# Antibody Fv variants against a bacterial SnoaL-like domain-containing protein

Target, a bacterial SnoaL-like domain-containing protein (residues unprefixed): MTDQTREPARAPEALAALFNRRANAGDVEGLVALYEPDAVLAAGRVVATGHAEIRTFYADLLARKSDFPAPETPPPLRNGALAMTFARLPNGAFSVEVAREQADGTWLWAIDQLKLAPPKS

Starting Fv (heavy chain H: and light chain L:, each numbered sequentially): VH: QITLKESGPTLVKPTQTLTLTCTFSGFSVTTPFMAVSWIRQPPGKALEWLALINYKGKTENNPSLKSRLTVTKDTSKNQVVLTMTNMDPVDTATYYCARLVFDFIIDYWGQGTLVTVSS VL: DIQMTQSPSSLSTSVGDRVTITCRASQGIGDFLAWYQQKPGKAPKLLIYEGNELLSGVASRFSGSGSGTDFTFTISSLQPEDVATYFCQQYAEIPFTFGQGTKLEIK

The two are predicted to dock like this:
Amino acid sequence: MTDQTREPARAPEALAALFNRRANAGDVEGLVALYEPDAVLAAGRVVATGHAEIRTFYADLLARKSDFPAPETPPPLRNGALAMTFARLPNGAFSVEVAREQADGTWLWAIDQLKLAPPKS
Amino acid sequence: QITLKESGPTLVKPTQTLTLTCTFSGFSVTTPFMAVSWIRQPPGKALEWLALINYKGKTENNPSLKSRLTVTKDTSKNQVVLTMTNMDPVDTATYYCARLVFDFIIDYWGQGTLVTVSS
Amino acid sequence: DIQMTQSPSSLSTSVGDRVTITCRASQGIGDFLAWYQQKPGKAPKLLIYEGNELLSGVASRFSGSGSGTDFTFTISSLQPEDVATYFCQQYAEIPFTFGQGTKLEIK
């Protein structure tokens, strides 16, 4: 059952490319694996905390969409074991993430802001 | 494949209590962010949202009907039950159950059941 | 409650024509708006959510735009199978509310 062949992110900038490849492959567990176990994902009004909720979010997203364009990824802002990563999609959407270096030297997202909720007006 | 189906009486008398059951498959209402909602459509009129029950068992009712509506779930049977008290001829409508996800997006609907309220 | 006003109430046009339907909310709803297609005797079918996000499997001739209070639904080239009633729905706050519908017919 365990898939030990899944490529880890060896630098914070690798996370976006792994995400894009796994999303286009329909690999929900592979997407969840890019996140720390206690990570927080926000998308609009949705706030998913931890792997179980993040899994539900991506299972639903991949059921609704099948083509994920490659993003533009400006260089991360790195401070030691923390990095802020960015992605800009062709439709103008922009995401910001906080990545953290793990004990084994690989990188995972701790916080992911995919889309700010629209303000009430 | 996600499906929902409404069952229950098609004719009720004024003042009676309506009980409708939604039986669904292809998802569980215990999965985070899942919910089941009830919506009705009077003949020739706009859809009216009635109520929902979510994966935590929290319910929300349309405030205009709040005291008349009760929604419960039986997760082992994949069922959600709507109870609506004090039926009136104006409550004649097609009643739908539907799946809601996340930002309250209603993505899958049952076929609907027409409930007529007349003496 | 947020009132949703659709325009026009009915529309008769030709195959291949561009169809535009508008929906206005009585207060700001951000992008929390969905568009549905409903054929006679059938349940509504979701086409668009978040104002402009096309559901997987929905034809690319359908699109949505707008945010806040003013929203537009477009069929770029009307096909015979598009004859239906179209509804907008806000999901910004409870109770969720629907537009009255636009009945689309072919001349």
């Amino acid at each position: 059952m365990t898939d030990q062949t899944r490529e880890p992110a060896r630098a914070p900038e690798a996370l976006a490319a792994l995400f894009n490849r796994r999303a286009n492959a329909g690999d929900v567990e592979g997407l969840v694996a890019l996140y720390e176990p206690d990570a927080v994902l926000a998308a609009g009004r949705v706030v998913a905390t931890g792997h179980a909720e993040i899994r539900t979010f991506y299972a639903d997203l991949l059921a609704r969409k099948s083509d994920f364009p490659a993003p533009e990824t400006p260089p991360p802002l790195r401070n030691g074991a923390l990095a802020m990563t960015f992605a800009r999609l062709p439709n103008g959407a922009f995401s910001v993430e906080v990545a953290r270096e793990q004990a084994d030297g690989t990188w995972l997202w701790a916080i992911d802001q995919l889309k700010l909720a629209p303000p009430k007006s | 494949q996600i499906t929902l189906k409404e069952s229950g009486p098609t004719l009720v008398k004024p003042t009676q209590t309506l009980t409708l059951t939604c039986t669904f498959s292809g998802f569980s209402v215990t999965t985070p962010f899942m919910a089941v909602s009830w919506i009705r459509q009077p003949p020739g009129k706009a859809l009216e949202w009635l109520a929902l029950i979510n994966y935590k068992g929290k319910t929300e009712n349309n405030p205009s009907l709040k005291s008349r509506l009760t929604v419960t779930k039986d997760t082992s049977k994949n069922q959600v039950v709507l109870t609506m008290t004090n039926m009136d001829p104006v409550d004649t409508a097609t009643y739908y159950c539907a799946r809601l996800v996340f930002d309250f997006i209603i993505d899958y609907w049952g076929q609907g059941t027409l409930v007529t309220v007349s003496s | 409650d947020i009132q949703m006003t659709q325009s026009p109430s009915s529309l008769s046009t030709s195959v291949g024509d561009r169809v535009t339907i508008t929906c206005r909310a009585s207060q700001g709803i951000g992008d929390f708006l969905a568009w549905y297609q409903q054929k006679p005797g059938k349940a509504p079918k979701l086409l668009i959510y978040e104002g402009n996000e096309l559901l997987s499997g929905v034809a690319s001739r359908f699109s949505g735009s707008g945010s806040g209070t003013d929203f537009t639904f477009t069929i770029s080239s009307l096909q015979p199978e598009d004859v239906a009633t179209y509804f907008c729905q806000q999901y910004a706050e409870i109770p969720f509310t629907f537009g009255q519908g636009t009945k689309l017919e072919i001349k």

Every structure and binding outcome here came from computation, not experiment.

## L:Gly28→Asp + L:Asp31→Gly

The candidate L:Gly28→Asp + L:Asp31→Gly was predicted to be neutral, leaving the starting design as the incumbent. L:Gly28 had made a backbone hydrogen bond with the target's Ser121, and L:Asp31 a salt bridge with Lys115. Neither replacement held a steady contact, which suggested that these CDR-L1 interactions were dispensable.

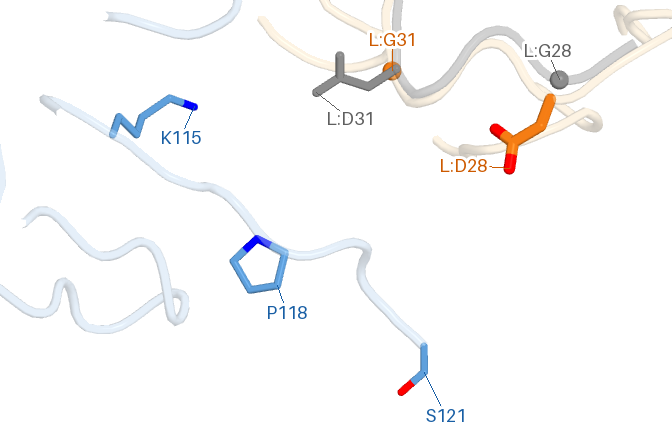
L:Gly28→Asp + L:Asp31→Gly near Lys115, Pro118 and Ser121, with old side chains gray, new ones orange and target residues blue. Throughout, dashed lines are the polar contacts of just the one model drawn; the discussion ignores those that don't recur across predictions.

## H:Phe33→Asn

H:Phe33→Asn was predicted to be deleterious and was dropped. In CDR-H1, the phenylalanine had rested against Val46 and Ala48 on a target strand and Glu53 and Thr56 on a helix. The asparagine candidate could not be placed reliably, so it remained an inference that a short polar side chain covered this patch poorly.

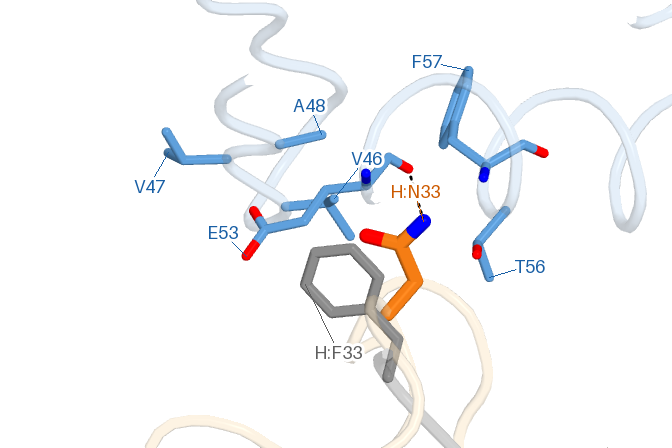
H:Phe33→Asn beside Val46, Ala48, Glu53 and Thr56.

## H:Phe33→Lys

At the same position, H:Phe33→Lys was predicted to be neutral, and the incumbent stayed. Lysine kept only the packing against Glu53. However, the H:Pro32 backbone gained a hydrogen bond to Thr56, H:Val101 met Asp60, and H:Phe102 traded Asp60 for Ala48. These adjustments may have offset the missing ring.

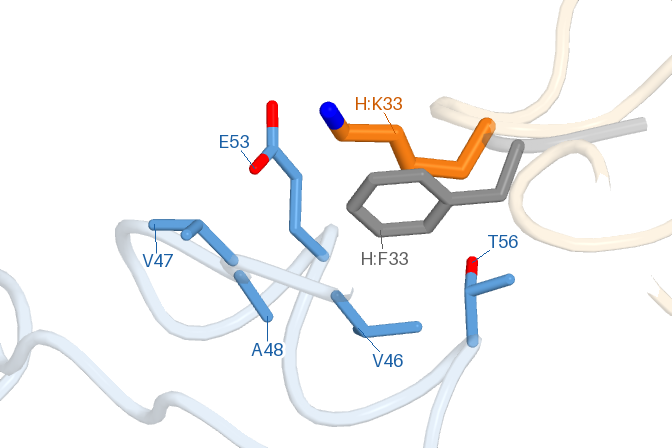
H:Phe33→Lys beside Val46, Ala48, Glu53 and Thr56.

## H:Asp103→Thr

The CDR-H3 swap H:Asp103→Thr was predicted to be deleterious and was not kept. Aspartate had hydrogen-bonded to Arg45 through its backbone, whereas the threonine candidate gave no trustworthy arrangement on the target. Losing a negative charge near arginine, or adding a branch next to the backbone, may have unsettled the loop.

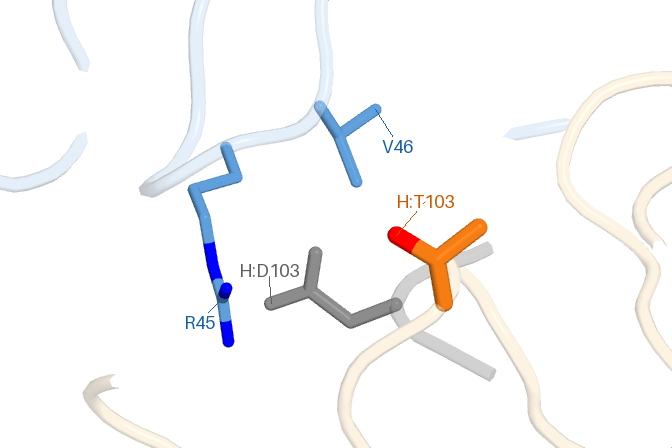
H:Asp103→Thr with Arg45 and Val46.

## L:Glu53→Trp

For L:Glu53→Trp in CDR-L2, the predicted effect was neutral. A salt bridge with Lys65 gave way to packing on that lysine, which L:Tyr49 now also touched. H:Phe33 gained contact with Val47, while L:Phe32 left Arg45 and met Lys115. Packing apparently could stand in for the charge pair without bettering it, and glutamate remained.

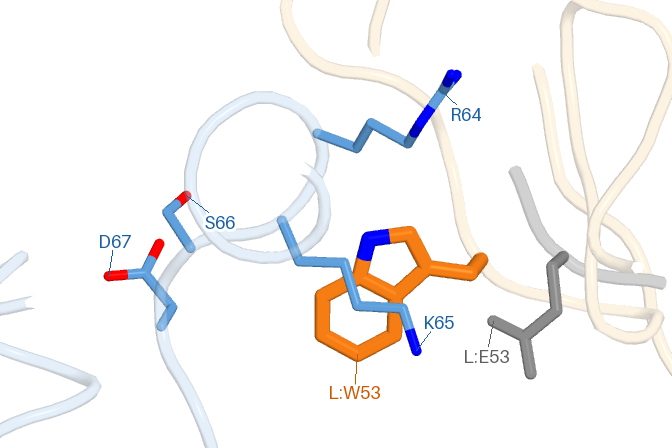
L:Glu53→Trp near Arg64, Lys65, Ser66 and Asp67.

## L:Ala92→Asp

L:Ala92→Asp was predicted to be beneficial, and this candidate became the incumbent. The CDR-L3 residue kept its backbone hydrogen bond to Arg45, while the new carboxylate formed a salt bridge with Lys120. The gain probably came from pairing with a positive charge on a target loop at no cost to the existing bond.

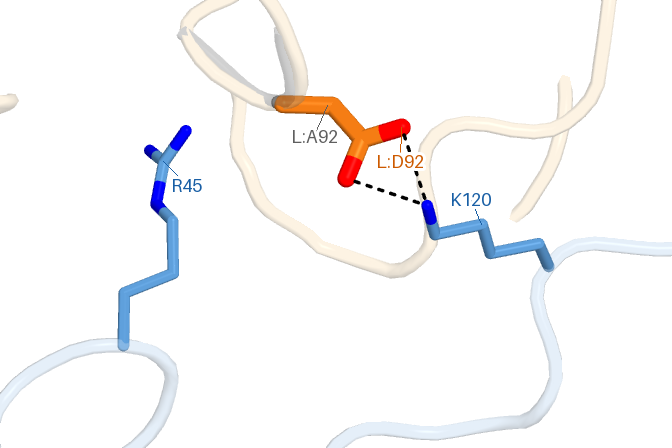
L:Ala92→Asp with Arg45 and Lys120, the old binder overlaid on the new pose.

## L:Tyr49→Phe

The framework swap L:Tyr49→Phe was predicted to be deleterious, so tyrosine stayed. In the incumbent it had only grazed Arg64 and Lys65, whereas phenylalanine packed against Arg64. Tyrosine had hydrogen-bonded to Arg64 in the starting design, hinting at a role for its hydroxyl, but the contacts in this comparison did not explain the loss.

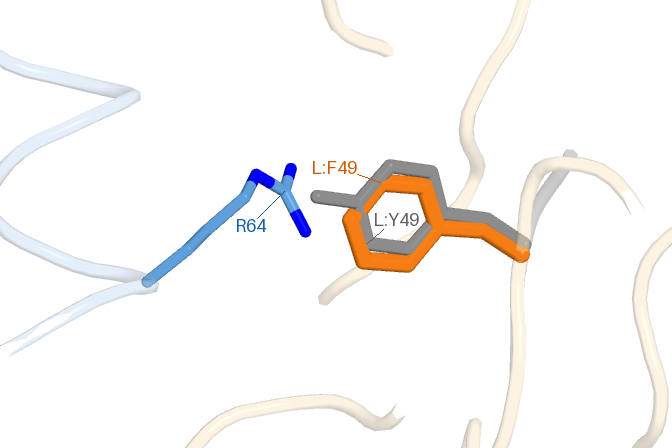
L:Tyr49→Phe beside Arg64, the old binder overlaid on the new pose.

## L:Asn52→His

L:Asn52→His came out neutral in the prediction and was not carried forward. This CDR-L2 asparagine had no persistent target contact, and histidine merely brushed Lys115, as would fit a position at the rim of the interface.

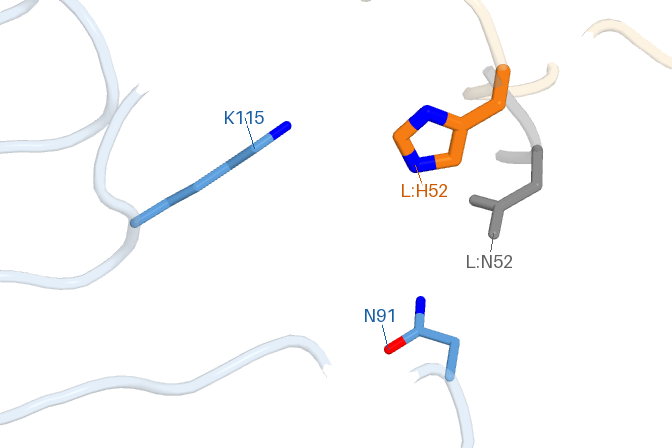
L:Asn52→His near Asn91 and Lys115.

## H:Phe102→Ser

H:Phe102→Ser was predicted to be strongly beneficial and joined L:Asp92 in the new incumbent. The CDR-H3 phenylalanine had lain against Val46, Phe57 and Asp60; serine instead hydrogen-bonded to Arg64. Next door, H:Asp103 gained a salt bridge with Arg45, packing against it and a hydrogen bond to its backbone. H:Asp107 no longer sat close to the like-charged Asp60, while packing was lost between H:Phe104 and Val46 and between L:Asp31 and Pro118.

Removing the bulky ring plausibly let the loop settle with H:Asp103 fully engaged on Arg45. On that reading, a side chain with good contacts of its own had been denying its neighbour better ones.

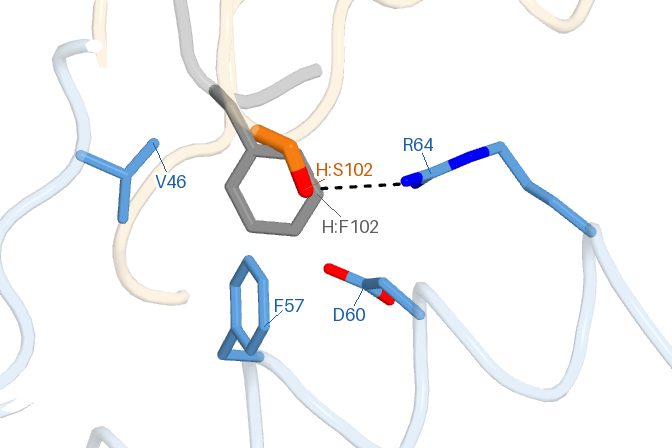
H:Phe102→Ser among Val46, Phe57, Asp60 and Arg64.

## H:Val36→Gly

With H:Val36→Gly, the prediction was neutral, and valine was retained. Neither residue had a steady contact with the target. H:Val101 gained packing on Asp60 and H:Asp107 returned to that acid's vicinity, suggesting that this closeness of like charges was not decisive by itself.

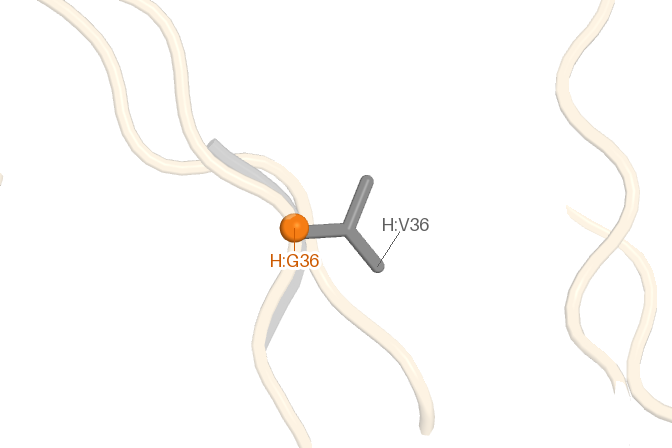
H:Val36→Gly, with no target residue near enough to be drawn.

## H:Met34→Ile

H:Met34→Ile was predicted to be neutral, leaving the incumbent unchanged. The CDR-H1 methionine had made glancing contact with Asp60, and isolatedly losing that touch with isoleucine appeared to cost little.

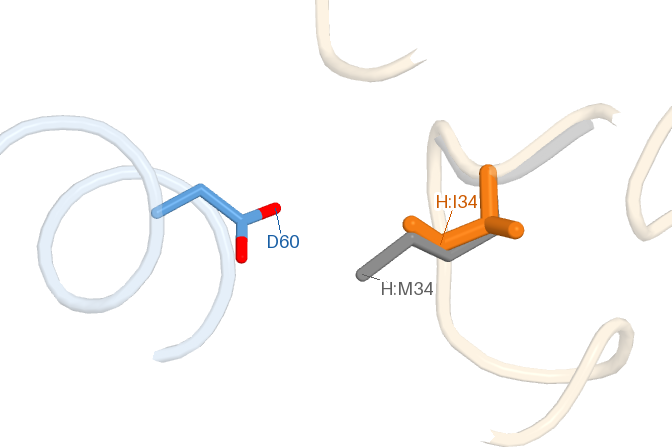
H:Met34→Ile near Asp60.

## L:Glu50→Tyr + L:Leu54→Glu

Together, the CDR-L2 swaps L:Glu50→Tyr + L:Leu54→Glu were predicted to be deleterious and were discarded. Tyrosine replaced the salt bridge to Lys115 with packing, while L:54 only skimmed Arg64 before and after. Arg64 lost its hydrogen bond from H:Ser102 and its packing with L:Tyr49 and L:Ser56. In return, L:Ser56 gained a hydrogen bond to the Arg64 backbone, L:Asp31 met Pro118 and L:Phe32 met Ala117. The lost charge pair or the looser hold on Arg64 could have been responsible, but neither swap was tested alone.

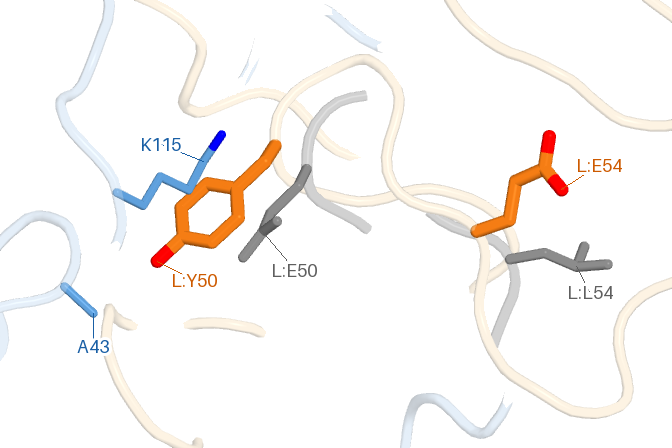
L:Glu50→Tyr + L:Leu54→Glu with Ala43 and Lys115.

## H:Phe33→Tyr

Adding a hydroxyl through H:Phe33→Tyr was predicted to be deleterious. The incumbent's phenylalanine covered Val46, Val47, Ala48 and Glu53. Tyrosine kept the valines and hydrogen-bonded to the Val47 backbone, but gave up Ala48 and Glu53, and H:Pro32 also left Glu53. Asp60 gained packing from H:Val101, a hydrogen bond from H:Ser102 and the nearby like charge of H:Asp107. Accommodating the hydroxyl may have drawn CDR-H1 off the helix, and the swap was dropped.

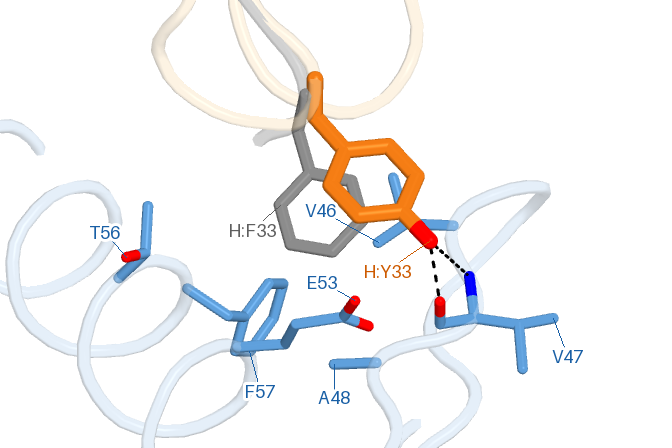
H:Phe33→Tyr beside Val46, Val47, Ala48 and Glu53.

## H:Phe33→Met

H:Phe33→Met was predicted to be deleterious, so phenylalanine stayed. Methionine lost Val47 but kept Val46, Ala48 and Glu53 and reached Thr56 and Phe57. H:Thr31 also met Thr56, and H:Val101 met Asp60. These contacts did not account for the result, nor did a strict need for a ring, since lysine had been tolerated in the starting design.

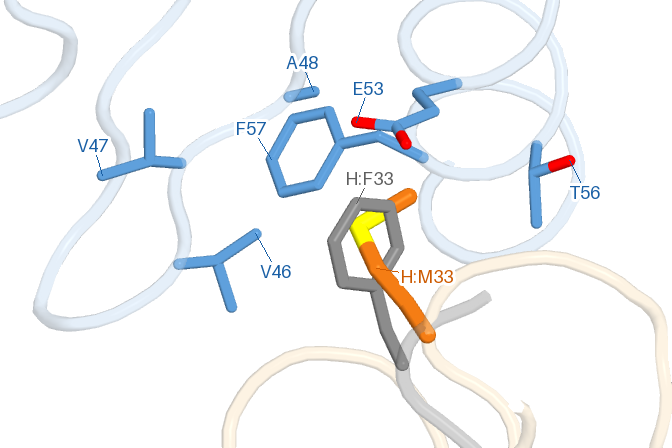
H:Phe33→Met among Val46, Val47, Ala48, Glu53, Thr56 and Phe57.

## L:Leu55→Gln

The CDR-L2 swap L:Leu55→Gln was predicted to be strongly deleterious and was rejected. Leucine had packed against Arg64, which glutamine hardly reached. H:Val101, H:Ser102 and H:Asp107 approached Asp60 as they had with H:Phe33→Tyr. Arginine has a hydrocarbon stem as well as a charged tip, and losing nonpolar support for Arg64 was a likely cause of the decline.

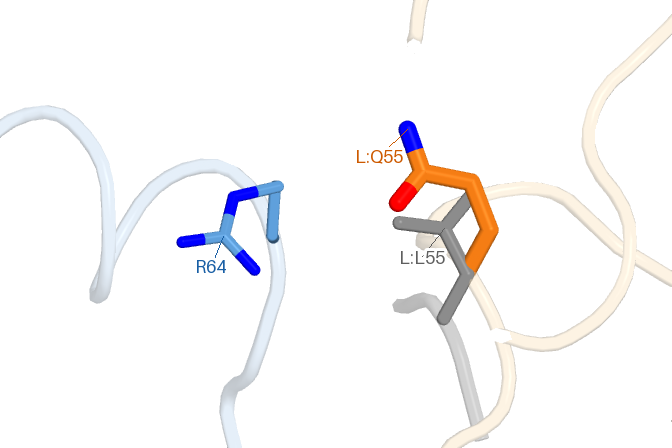
L:Leu55→Gln beside Arg64.

## H:Met34→Leu + L:Phe32→Tyr

The pair H:Met34→Leu + L:Phe32→Tyr was predicted to be beneficial, and both swaps entered the incumbent. Leucine lost methionine's faint contact with Asp60. In CDR-L1, tyrosine lay against Arg45 as phenylalanine had, and the adjacent L:Asp31 regained packing on Pro118. These small changes did not clearly explain the gain, and neither swap could be credited separately.

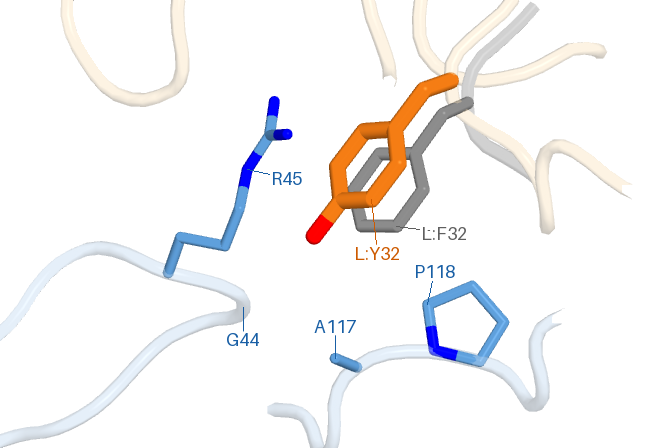
L:Phe32→Tyr with Gly44, Arg45, Ala117 and Pro118.

## L:Tyr32→Glu

L:Tyr32→Glu was predicted to be deleterious, and tyrosine was kept. Glutamate exchanged ring packing on Arg45 for a salt bridge, but H:Asp103 lost the hydrogen bond from its backbone to that arginine, and L:Asp31 left Pro118. H:Ser102 bonded to Asp60, with H:Asp107 again close by. Because Arg45 already had an acidic partner in H:Asp103, an aromatic surface probably served it better than another carboxylate.

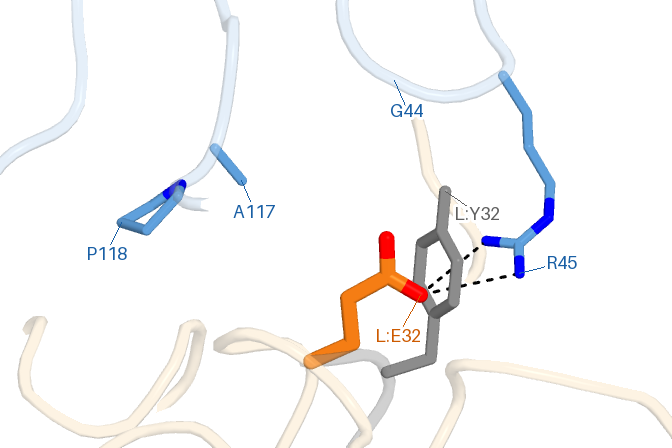
L:Tyr32→Glu with Gly44, Arg45, Ala117 and Pro118.

## H:Met34→Leu + H:Phe102→Ser + L:Phe32→Tyr + L:Ala92→Asp

The best design overall carried these swaps. Together they were predicted to be strongly beneficial relative to the start, and the interface was modelled with confidence.

Final Fv: VH: QITLKESGPTLVKPTQTLTLTCTFSGFSVTTPFLAVSWIRQPPGKALEWLALINYKGKTENNPSLKSRLTVTKDTSKNQVVLTMTNMDPVDTATYYCARLVSDFIIDYWGQGTLVTVSS VL: DIQMTQSPSSLSTSVGDRVTITCRASQGIGDYLAWYQQKPGKAPKLLIYEGNELLSGVASRFSGSGSGTDFTFTISSLQPEDVATYFCQQYDEIPFTFGQGTKLEIK

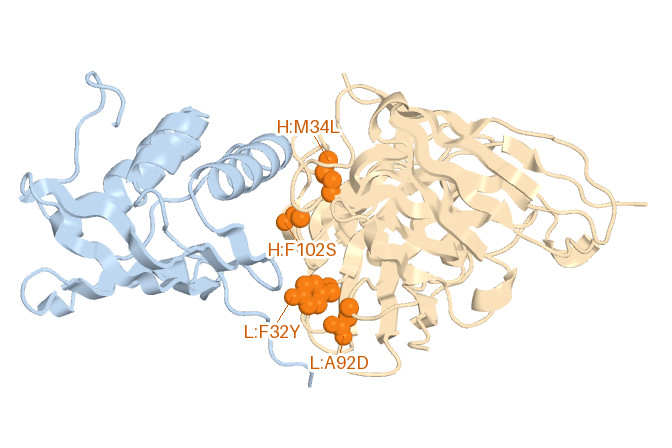
The whole final complex, with the target pale blue, the binder pale orange and side chains that differ from the start as orange spheres.

The predictions favored a binder built around the target's Arg45 and Arg64. Arg45 was best served by an acid at H:103, an aromatic ring at L:32, packing from H:Phe104 and backbone hydrogen bonds from L:Tyr91 and L:Asp92, with a small polar residue at H:102 apparently making room. Arg64 was best served by nonpolar leucine at L:55 and tyrosine at L:49, alongside H:Ile105 and L:Ser56. On the patch formed by Val46, Val47, Ala48 and Glu53, nothing tried surpassed phenylalanine at H:33.

Acids met the surrounding lysines: L:Asp92 paired with Lys120, L:Glu50 and L:Asp31 with Lys115, and L:Glu53 with Lys65. The evidence was clearest for L:Asp92, whereas L:Asp31 and L:Glu53 appeared replaceable.

The predictions disfavored a bulky ring at H:102, threonine at H:103, glutamine at L:55, phenylalanine at L:49, glutamate at L:32, the pair L:Glu50→Tyr + L:Leu54→Glu, and asparagine, tyrosine or methionine at H:33. A new hydrogen bond or salt bridge was no guarantee of improvement when neighbouring contacts were lost with it.